The target was a DUF2635 domain-containing protein from Thalassospira: MTNKVNVVPGKDGLKVRTENGARHIRPKGESVSLTSYYRRRIAAGDLKQVKDLPEETHEPDTPVAEEEVTLGSLLKTLDYSDQAQATEDGKPSLTYLSDILNRRVTRKEVDAALKEMEA

The starting binder was a nanobody (VHH): QVQLVESGGGLVQAGGSLRLSCAASGNIRRMDSMGWYRQTPGSQRELVATIRYYRGRFAGNTNYVDSVKGRFTISGDNAKNTVYLQMSSLKPEDTAVYYCNLMARGPGSSRYRFYWGQGTQVTVSS

The predicted pose of the binder on its target:
């Protein structure tokens, strides 16, 4: 069982190397395995153990922006040369759209959305 | 949690090359595609290139915006769950923030969502 702890530099601007020496501990902190190297850094005040880190420096590692897939946004991504995404006559595939949107999509709905995109 | 880790941007002279990479990880239930979009100030994000994920690998169709065809190539590394954008013959007009994009179902979701990286600046000087 690996003991992981969250650490930050003991002072703003303090540069503390990682155990392998290849870089410095991030200024906003990070999770490390609590080895004797890091125990000494904490004991010396070079690192400070904390309960929580900002999300951009820990779990989740880096938050990503999420966006709902809508009919309009999905239609903007279509590759009309791909027979899975478009019919042979150049219309968006209802089967593909319905699978991605997890609902029934109709031709009338698609036609209306395409017309709105052209305005 | 879904994570995207981008790298490879920077400053390059016109005619030069850059390679962008984006690794996807976390609780990804089902992937449809990964790719790259770009954006300049005052404009909407523009699709640059996508590659479809098919039967557990990056083996589906690739799609490119016309302005980059023949100059940019998208590819995937299934072992690392990573896509690359090889950019060659770069022009000042390619200057933009490039965003990694993943269309996938995340944890606890029955619907596909777009996931976006934080973006990496590509600057092409004349």

Residues are numbered sequentially along each chain, not by an antibody scheme. The structures and effects described here were predicted by a structural model and, however plausible, have not been checked by experiment.

The site had three parts. An acidic target strand, A65 to E67, formed backbone hydrogen bonds with binder F114 in CDR3 and W116 in the framework. Next to it, target V69, L74, T77 and I100 offered a largely nonpolar surface to CDR3, bordered by target Y96, which met CDR1. A target loop carrying D79 and D82 faced CDR2 and the nearby framework. Each variant below carried one or more binder mutations, made on the best design so far.

## Variant 1: R52→D

With R52→D, predicted binding came out far weaker than for the starting design. R52, in CDR2, had formed a salt bridge with target D82. The variant had no reliable pose, but placing aspartate near that acidic loop probably turned attraction into repulsion.

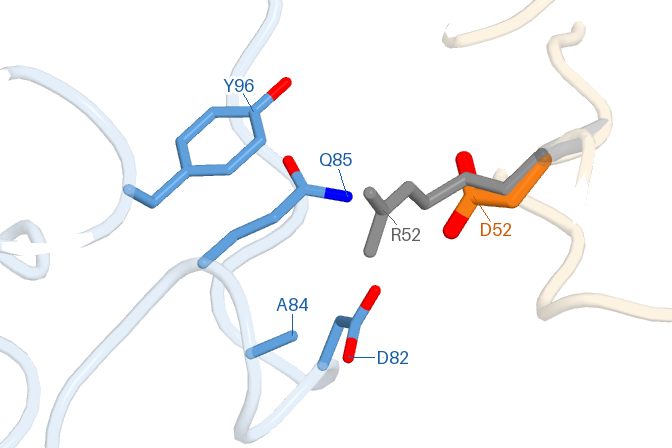
R52→D beside target D82, Q85 and Y96, with the old side chain in gray, the new one in orange and target residues in blue. Dashes in these pictures mark polar contacts in a single prediction; a bond that most other predictions lack is treated as absent in the text.

## Variant 2: R111→K, Y112→R, R113→D

With R111→K, Y112→R and R113→D introduced in CDR3, the computed affinity fell sharply. The original arginines had paired with target E68 and E66, while Y112 rested on target I100. No dependable pose emerged; an acid facing the acidic strand and a charge beside isoleucine were both plausible causes.

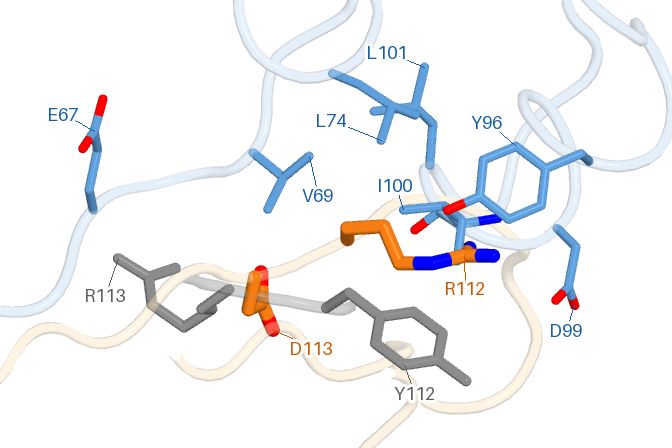
Y112→R and R113→D, with target E67, V69 and I100.

## Variant 3: R52→Y, Y112→L, F114→H

With R52→Y, Y112→L and F114→H applied, binding was predicted to be greatly reduced. The binder could not be placed with confidence. It gave up the charge that had paired with target D82 and the ring on target I100, while a more polar histidine replaced the phenylalanine lying against target E67, V69, S73 and T77. Any of these could have contributed.

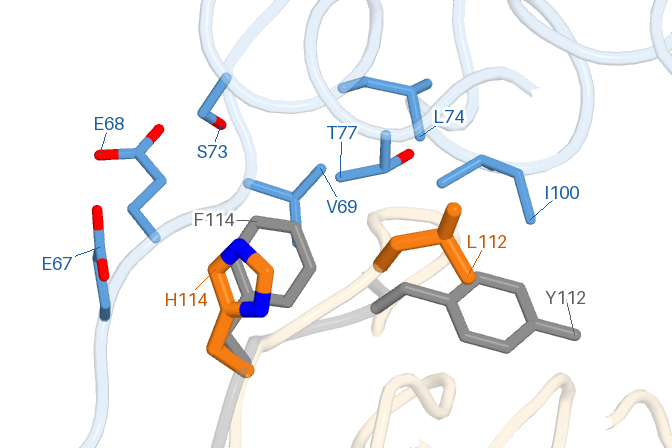
F114→H and Y112→L, with target V69, S73, T77 and I100.

## Variant 4: D32→Y, R111→M, F114→K

With D32→Y, R111→M and F114→K, modelled binding came out far weaker than for the starting design. D32, in CDR1, had hydrogen-bonded to target Y96, and R111 had paired with target E68. Burying lysine in the largely nonpolar surroundings of F114 may have been costly, though three mutations and an uncertain pose left the cause open.

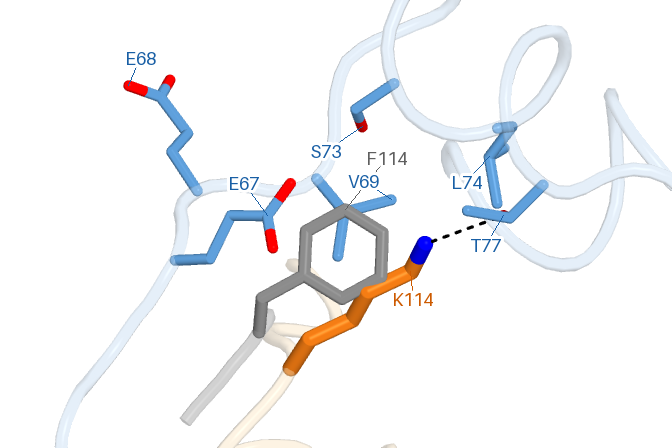
F114→K near target E67, V69, S73 and T77.

## Variant 5: Y115→L

With Y115→L introduced, the predicted affinity held steady. Leucine lay against target V64 and E66 just as tyrosine had, suggesting that this CDR3 position needed some nonpolar bulk but no aromatic ring. The mutation was not kept.

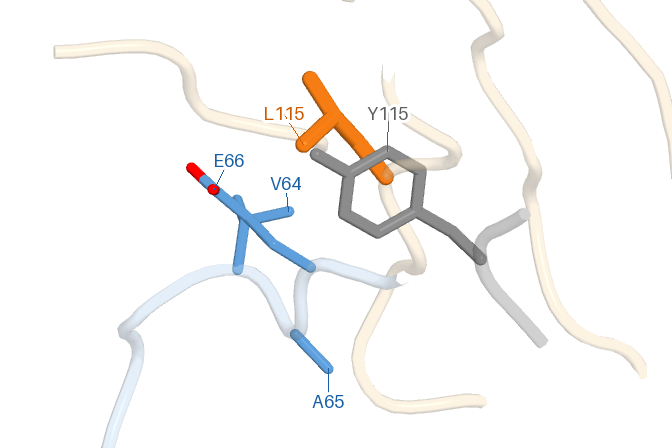
Y115→L alongside target V64, A65 and E66.

## Variant 6: R111→Q, R113→I, F114→W

With R111→Q, R113→I and F114→W applied, expected binding was greatly reduced. The arginines that had paired with target E68 and E66 both became neutral, and the ring against target V69 grew. Lost electrostatic attraction was a reasonable explanation, although there was no trustworthy pose to support it.

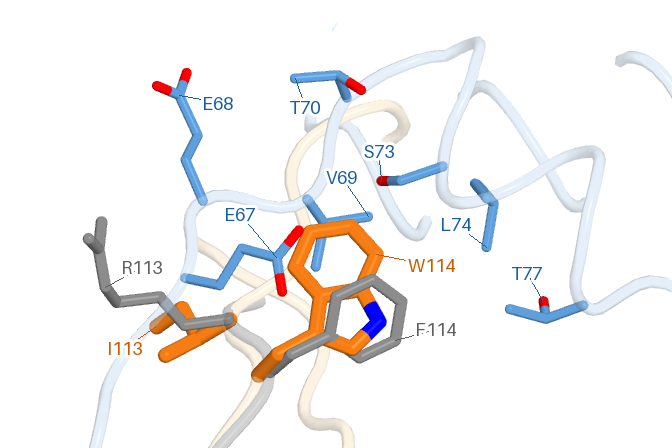
F114→W and R113→I, with target E67, E68, V69 and S73.

## Variant 7: F114→W

With F114→W alone, computed binding came out about equal to the starting design. Tryptophan preserved the backbone bond to target E67, reached target L74 and hydrogen-bonded to target S73. Binder Y37 also met target T77, and the salt bridge to target E68 passed from binder R111 to R113.

The extra contacts brought no clear gain, so phenylalanine stayed. Tolerance of tryptophan here pointed to the arginine mutations, or the combination, as the trouble in variant 6.

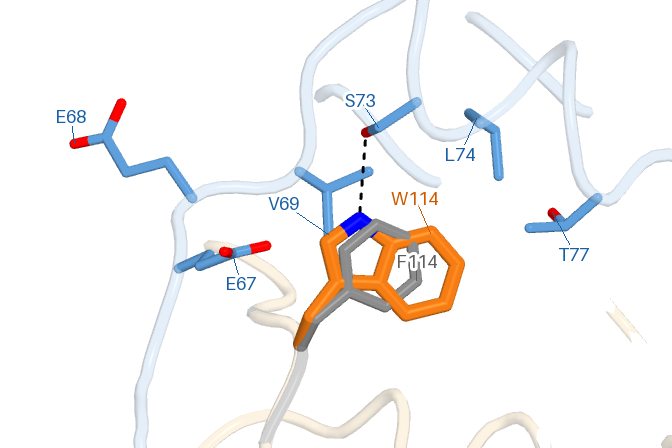
F114→W among target E67, V69, S73, L74 and T77.

## Variant 8: M103→A, S110→G, Y112→R

With M103→A, S110→G and Y112→R introduced in CDR3, the modelled affinity fell steeply. M103 had touched target V69, L74 and I100, Y112 had shared I100, and S110 had only grazed target N102. No convincing pose was found. Stripping nonpolar cover from this surface may have hurt, as may the added flexibility of glycine.

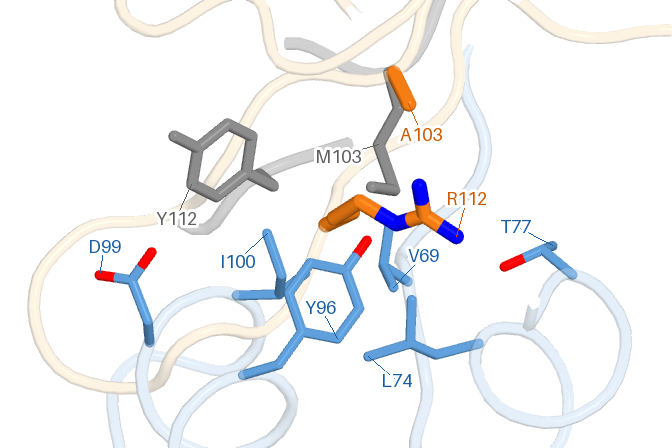
Y112→R and M103→A, with target V69, L74 and I100.

## Variant 9: M103→L

With M103→L applied, binding was predicted to be enhanced. Leucine retained the contact with target I100 but lost those with V69 and L74, so the contacts did not explain the gain. Its less flexible side chain may have cost less to hold in place. This variant became the best design so far.

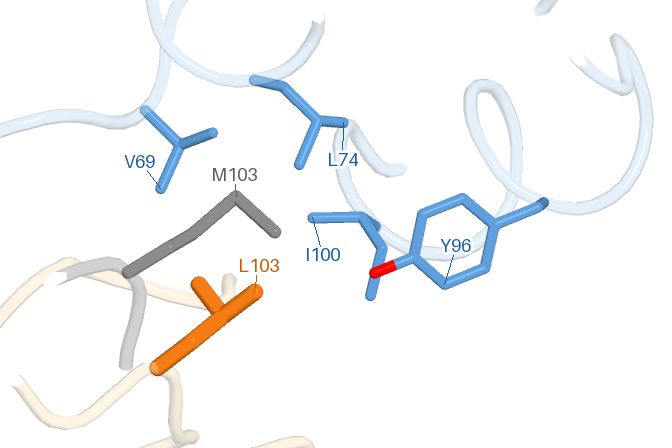
M103→L near target V69, L74, Y96 and I100.

## Variant 10: R52→W

With R52→W, predicted binding came out far weaker than for the best design so far. Tryptophan could not reproduce the salt bridge to target D82, and in this sequence apparently nothing made up for it. The binder's placement was uncertain.

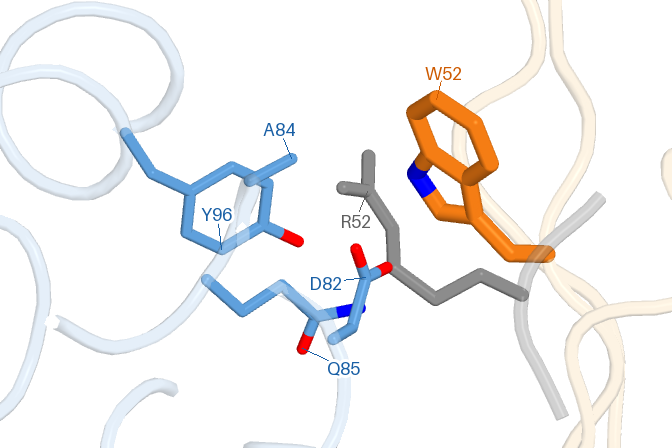
R52→W beside target D82, Q85 and Y96.

## Variant 11: D32→Q, R52→S, F114→I

With D32→Q, R52→S and F114→I introduced, the computed affinity dropped a long way. The mutations lengthened the side chain bonded to target Y96, removed the charge facing target D82 and took away the ring on target V69. Without a credible pose or separate tests, their effects could not be untangled.

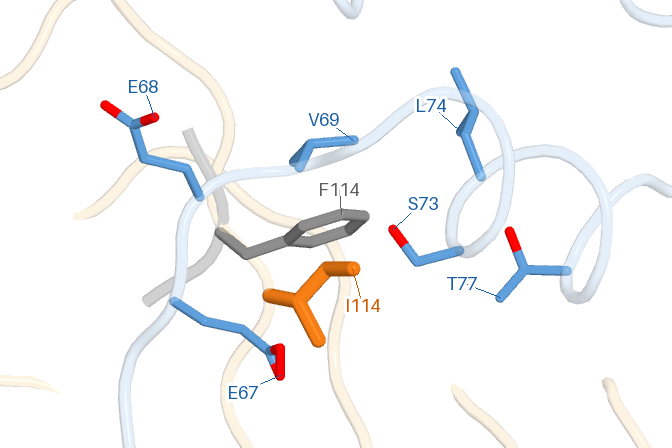
F114→I near target V69, S73, L74 and T77.

## Variant 12: D32→A, L103→W, Y115→N

With D32→A, L103→W and Y115→N applied, modelled binding was much reduced. No clear pose emerged. Alanine lacked a side-chain group to bond with target Y96, tryptophan may have crowded target I100, and asparagine probably covered target V64 less well than tyrosine or leucine had.

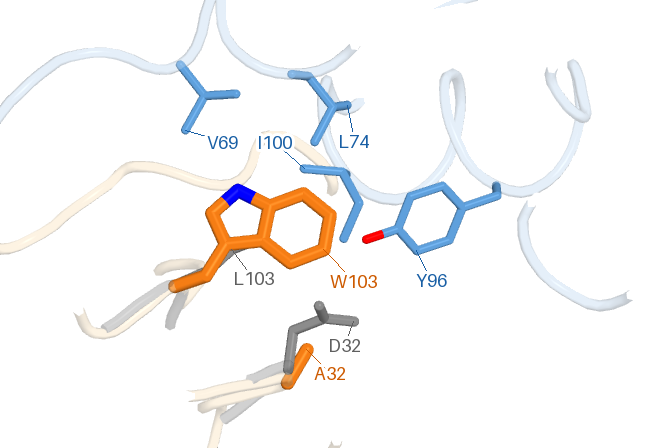
L103→W and D32→A, with target L74, Y96 and I100.

## Variant 13: R52→H

With R52→H, expected binding came out weaker than for the best design so far. Histidine leaned on target Q85 and hydrogen-bonded to it, while binder R113 gained a salt bridge to target E68. These contacts apparently did not repay the lost pairing with target D82, and arginine stayed.

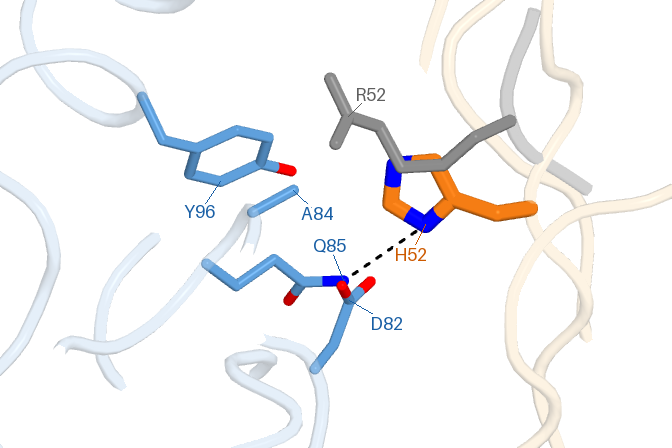
R52→H beside target D82, Q85 and Y96.

## Variant 14: S110→F, Y112→F, F114→Y

With S110→F, Y112→F and F114→Y introduced, the predicted affinity was essentially unchanged. F110 only brushed target N102, as serine had, and F112 still rested on target I100. Y114 added hydrogen bonds to target S73 and the L74 backbone but left T77, which binder Y37 now touched. Binder R30 also paired with target D99.

The new polar contacts may only have offset the cost of shedding water. None of these mutations was carried forward.

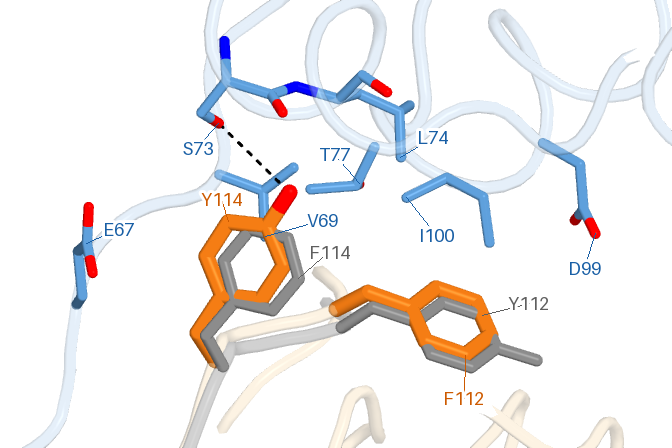
F114→Y and Y112→F, with target S73, L74, T77 and I100.

## Variant 15: D32→N, R111→P, Y112→M

With D32→N, R111→P and Y112→M applied, computed binding was enhanced. N32 kept aspartate's contacts with target Y96 and I100. P111 gave up the salt bridge to target E68 and settled against target L101, while M112 stayed on target I100 and added a backbone-to-backbone hydrogen bond with it. Target D99 gained a salt bridge from binder R30 and a bond to its backbone from binder R105.

Removing a negative charge may have suited this acidic target, and proline may have shaped CDR3 to fit the helix. No mutation was tested alone, and all three entered the best design so far.

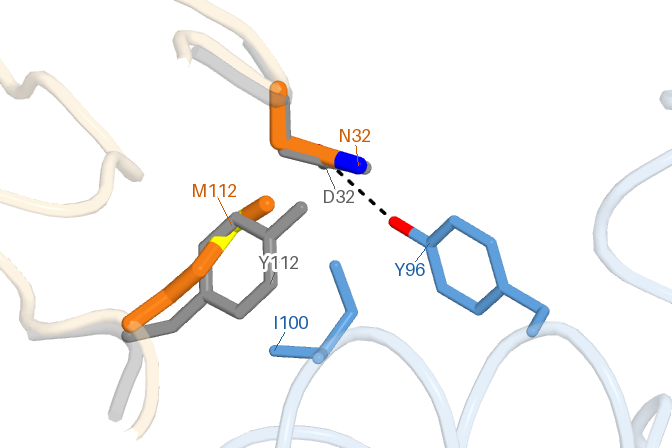
D32→N and Y112→M, with target Y96 and I100.

## Variant 16: R52→W, Y54→R, S110→P

With R52→W, Y54→R and S110→P, predicted binding came out stronger than for the best design so far. In place of the salt bridge to target D82, W52 lay against target D79 and Q85 and hydrogen-bonded to target Y96. P110 sat against target N102, which serine had hardly reached, and binder N61 gained a hydrogen bond to target D79. Position 54, in CDR2, made no consistent contact before or after, though arginine may have added long-range attraction.

All three mutations were kept. Since R52→W alone had fared badly in variant 10, its effect seemed to depend on its companions, the mutations inherited from variant 15, or both.

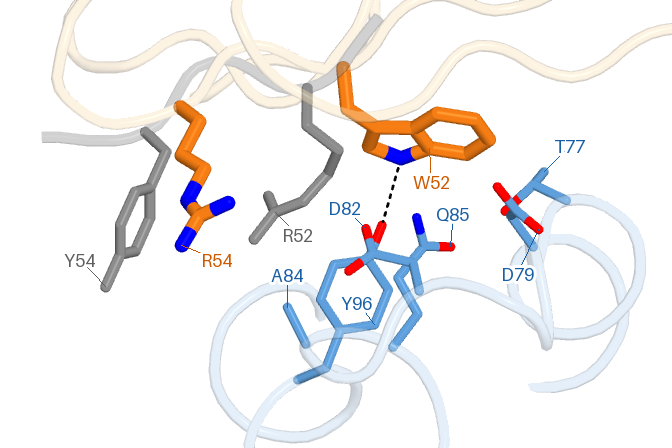
R52→W and Y54→R, with target D79, D82, Q85 and Y96.

## Variant 17: R30→K, L103→G, Y115→R

With R30→K, L103→G and Y115→R introduced, the modelled affinity fell sharply. R30, in CDR1, had paired with target D99, L103 had touched target I100, and Y115 had covered target V64 and E66. Lysine preserved the charge, so lost nonpolar packing seemed the likelier cause, but the pose was too uncertain to tell.

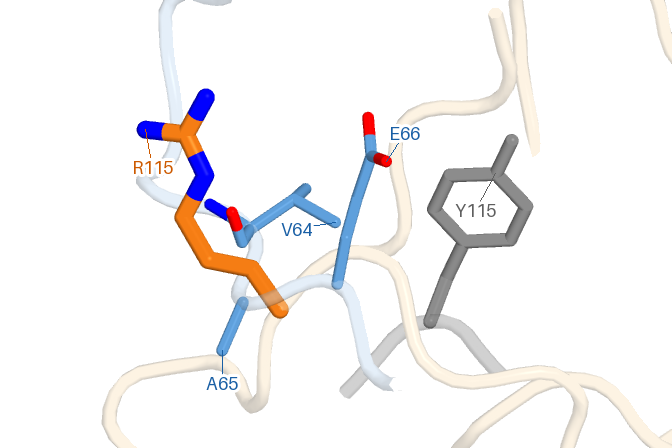
Y115→R alongside target V64, A65 and E66.

## Variant 18: W52→H, M112→Y, F114→Y

With W52→H, M112→Y and F114→Y applied, binding was predicted to be greatly reduced. H52 bonded to target Q85 and the T77 backbone but no longer to Y96. Y112 touched target I100 without the backbone bond, and Y114 again bonded to target S73 and L74 while leaving T77. Binder R30 lost its salt bridge to target D99, and binder N32 its packing against target Y96.

A looser hold on that helix may have outweighed new framework contacts with target T77 and D79. The mutations were dropped.

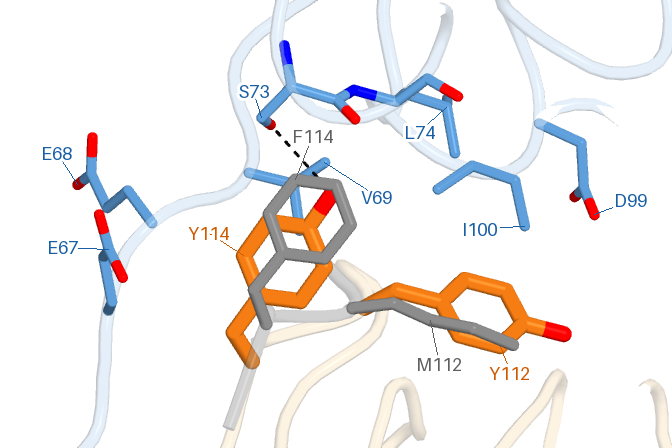
F114→Y and M112→Y, with target S73, L74, D99 and I100.

## The final design and what the target wants

The best design overall was variant 16: QVQLVESGGGLVQAGGSLRLSCAASGNIRRMNSMGWYRQTPGSQRELVATIWYRRGRFAGNTNYVDSVKGRFTISGDNAKNTVYLQMSSLKPEDTAVYYCNLLARGPGSPPMRFYWGQGTQVTVSS

It carried D32→N, R52→W, Y54→R, M103→L, S110→P, R111→P and Y112→M. Its predicted binding was far stronger than that of the starting design, with moderate confidence in the modelled interface.

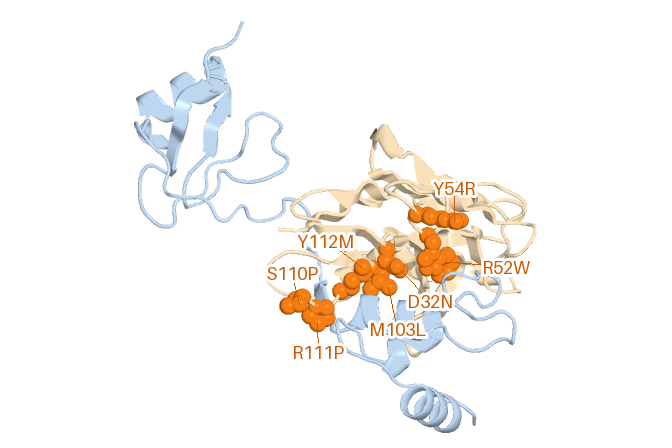
The final complex, with the target in pale blue, the binder in pale orange and the side chains that differ from the start as orange spheres.

Along the target's acidic strand, the predictions favored backbone pairing through binder F114 and W116, with R113 facing target E66. Position 114 accepted phenylalanine or tryptophan, and tyrosine in one combination, while 115 accepted tyrosine or leucine. Around target I100, they favored moderately sized nonpolar side chains, binder L103 and M112, together with prolines at 110 and 111. Binder N32 served target Y96, and binder R30 and R105 served target D99. Position 52 did best with arginine paired to target D82 or, in the final combination, tryptophan reaching target D79, Q85 and Y96. Of the retained mutations, only M103→L showed a predicted benefit alone.

The predictions argued against placing acids opposite the target's acidic patches. They also disfavored combinations that neutralized both R111 and R113, made 103 tiny or very bulky, or put a charge at 112, 114 or 115, although those effects were never isolated.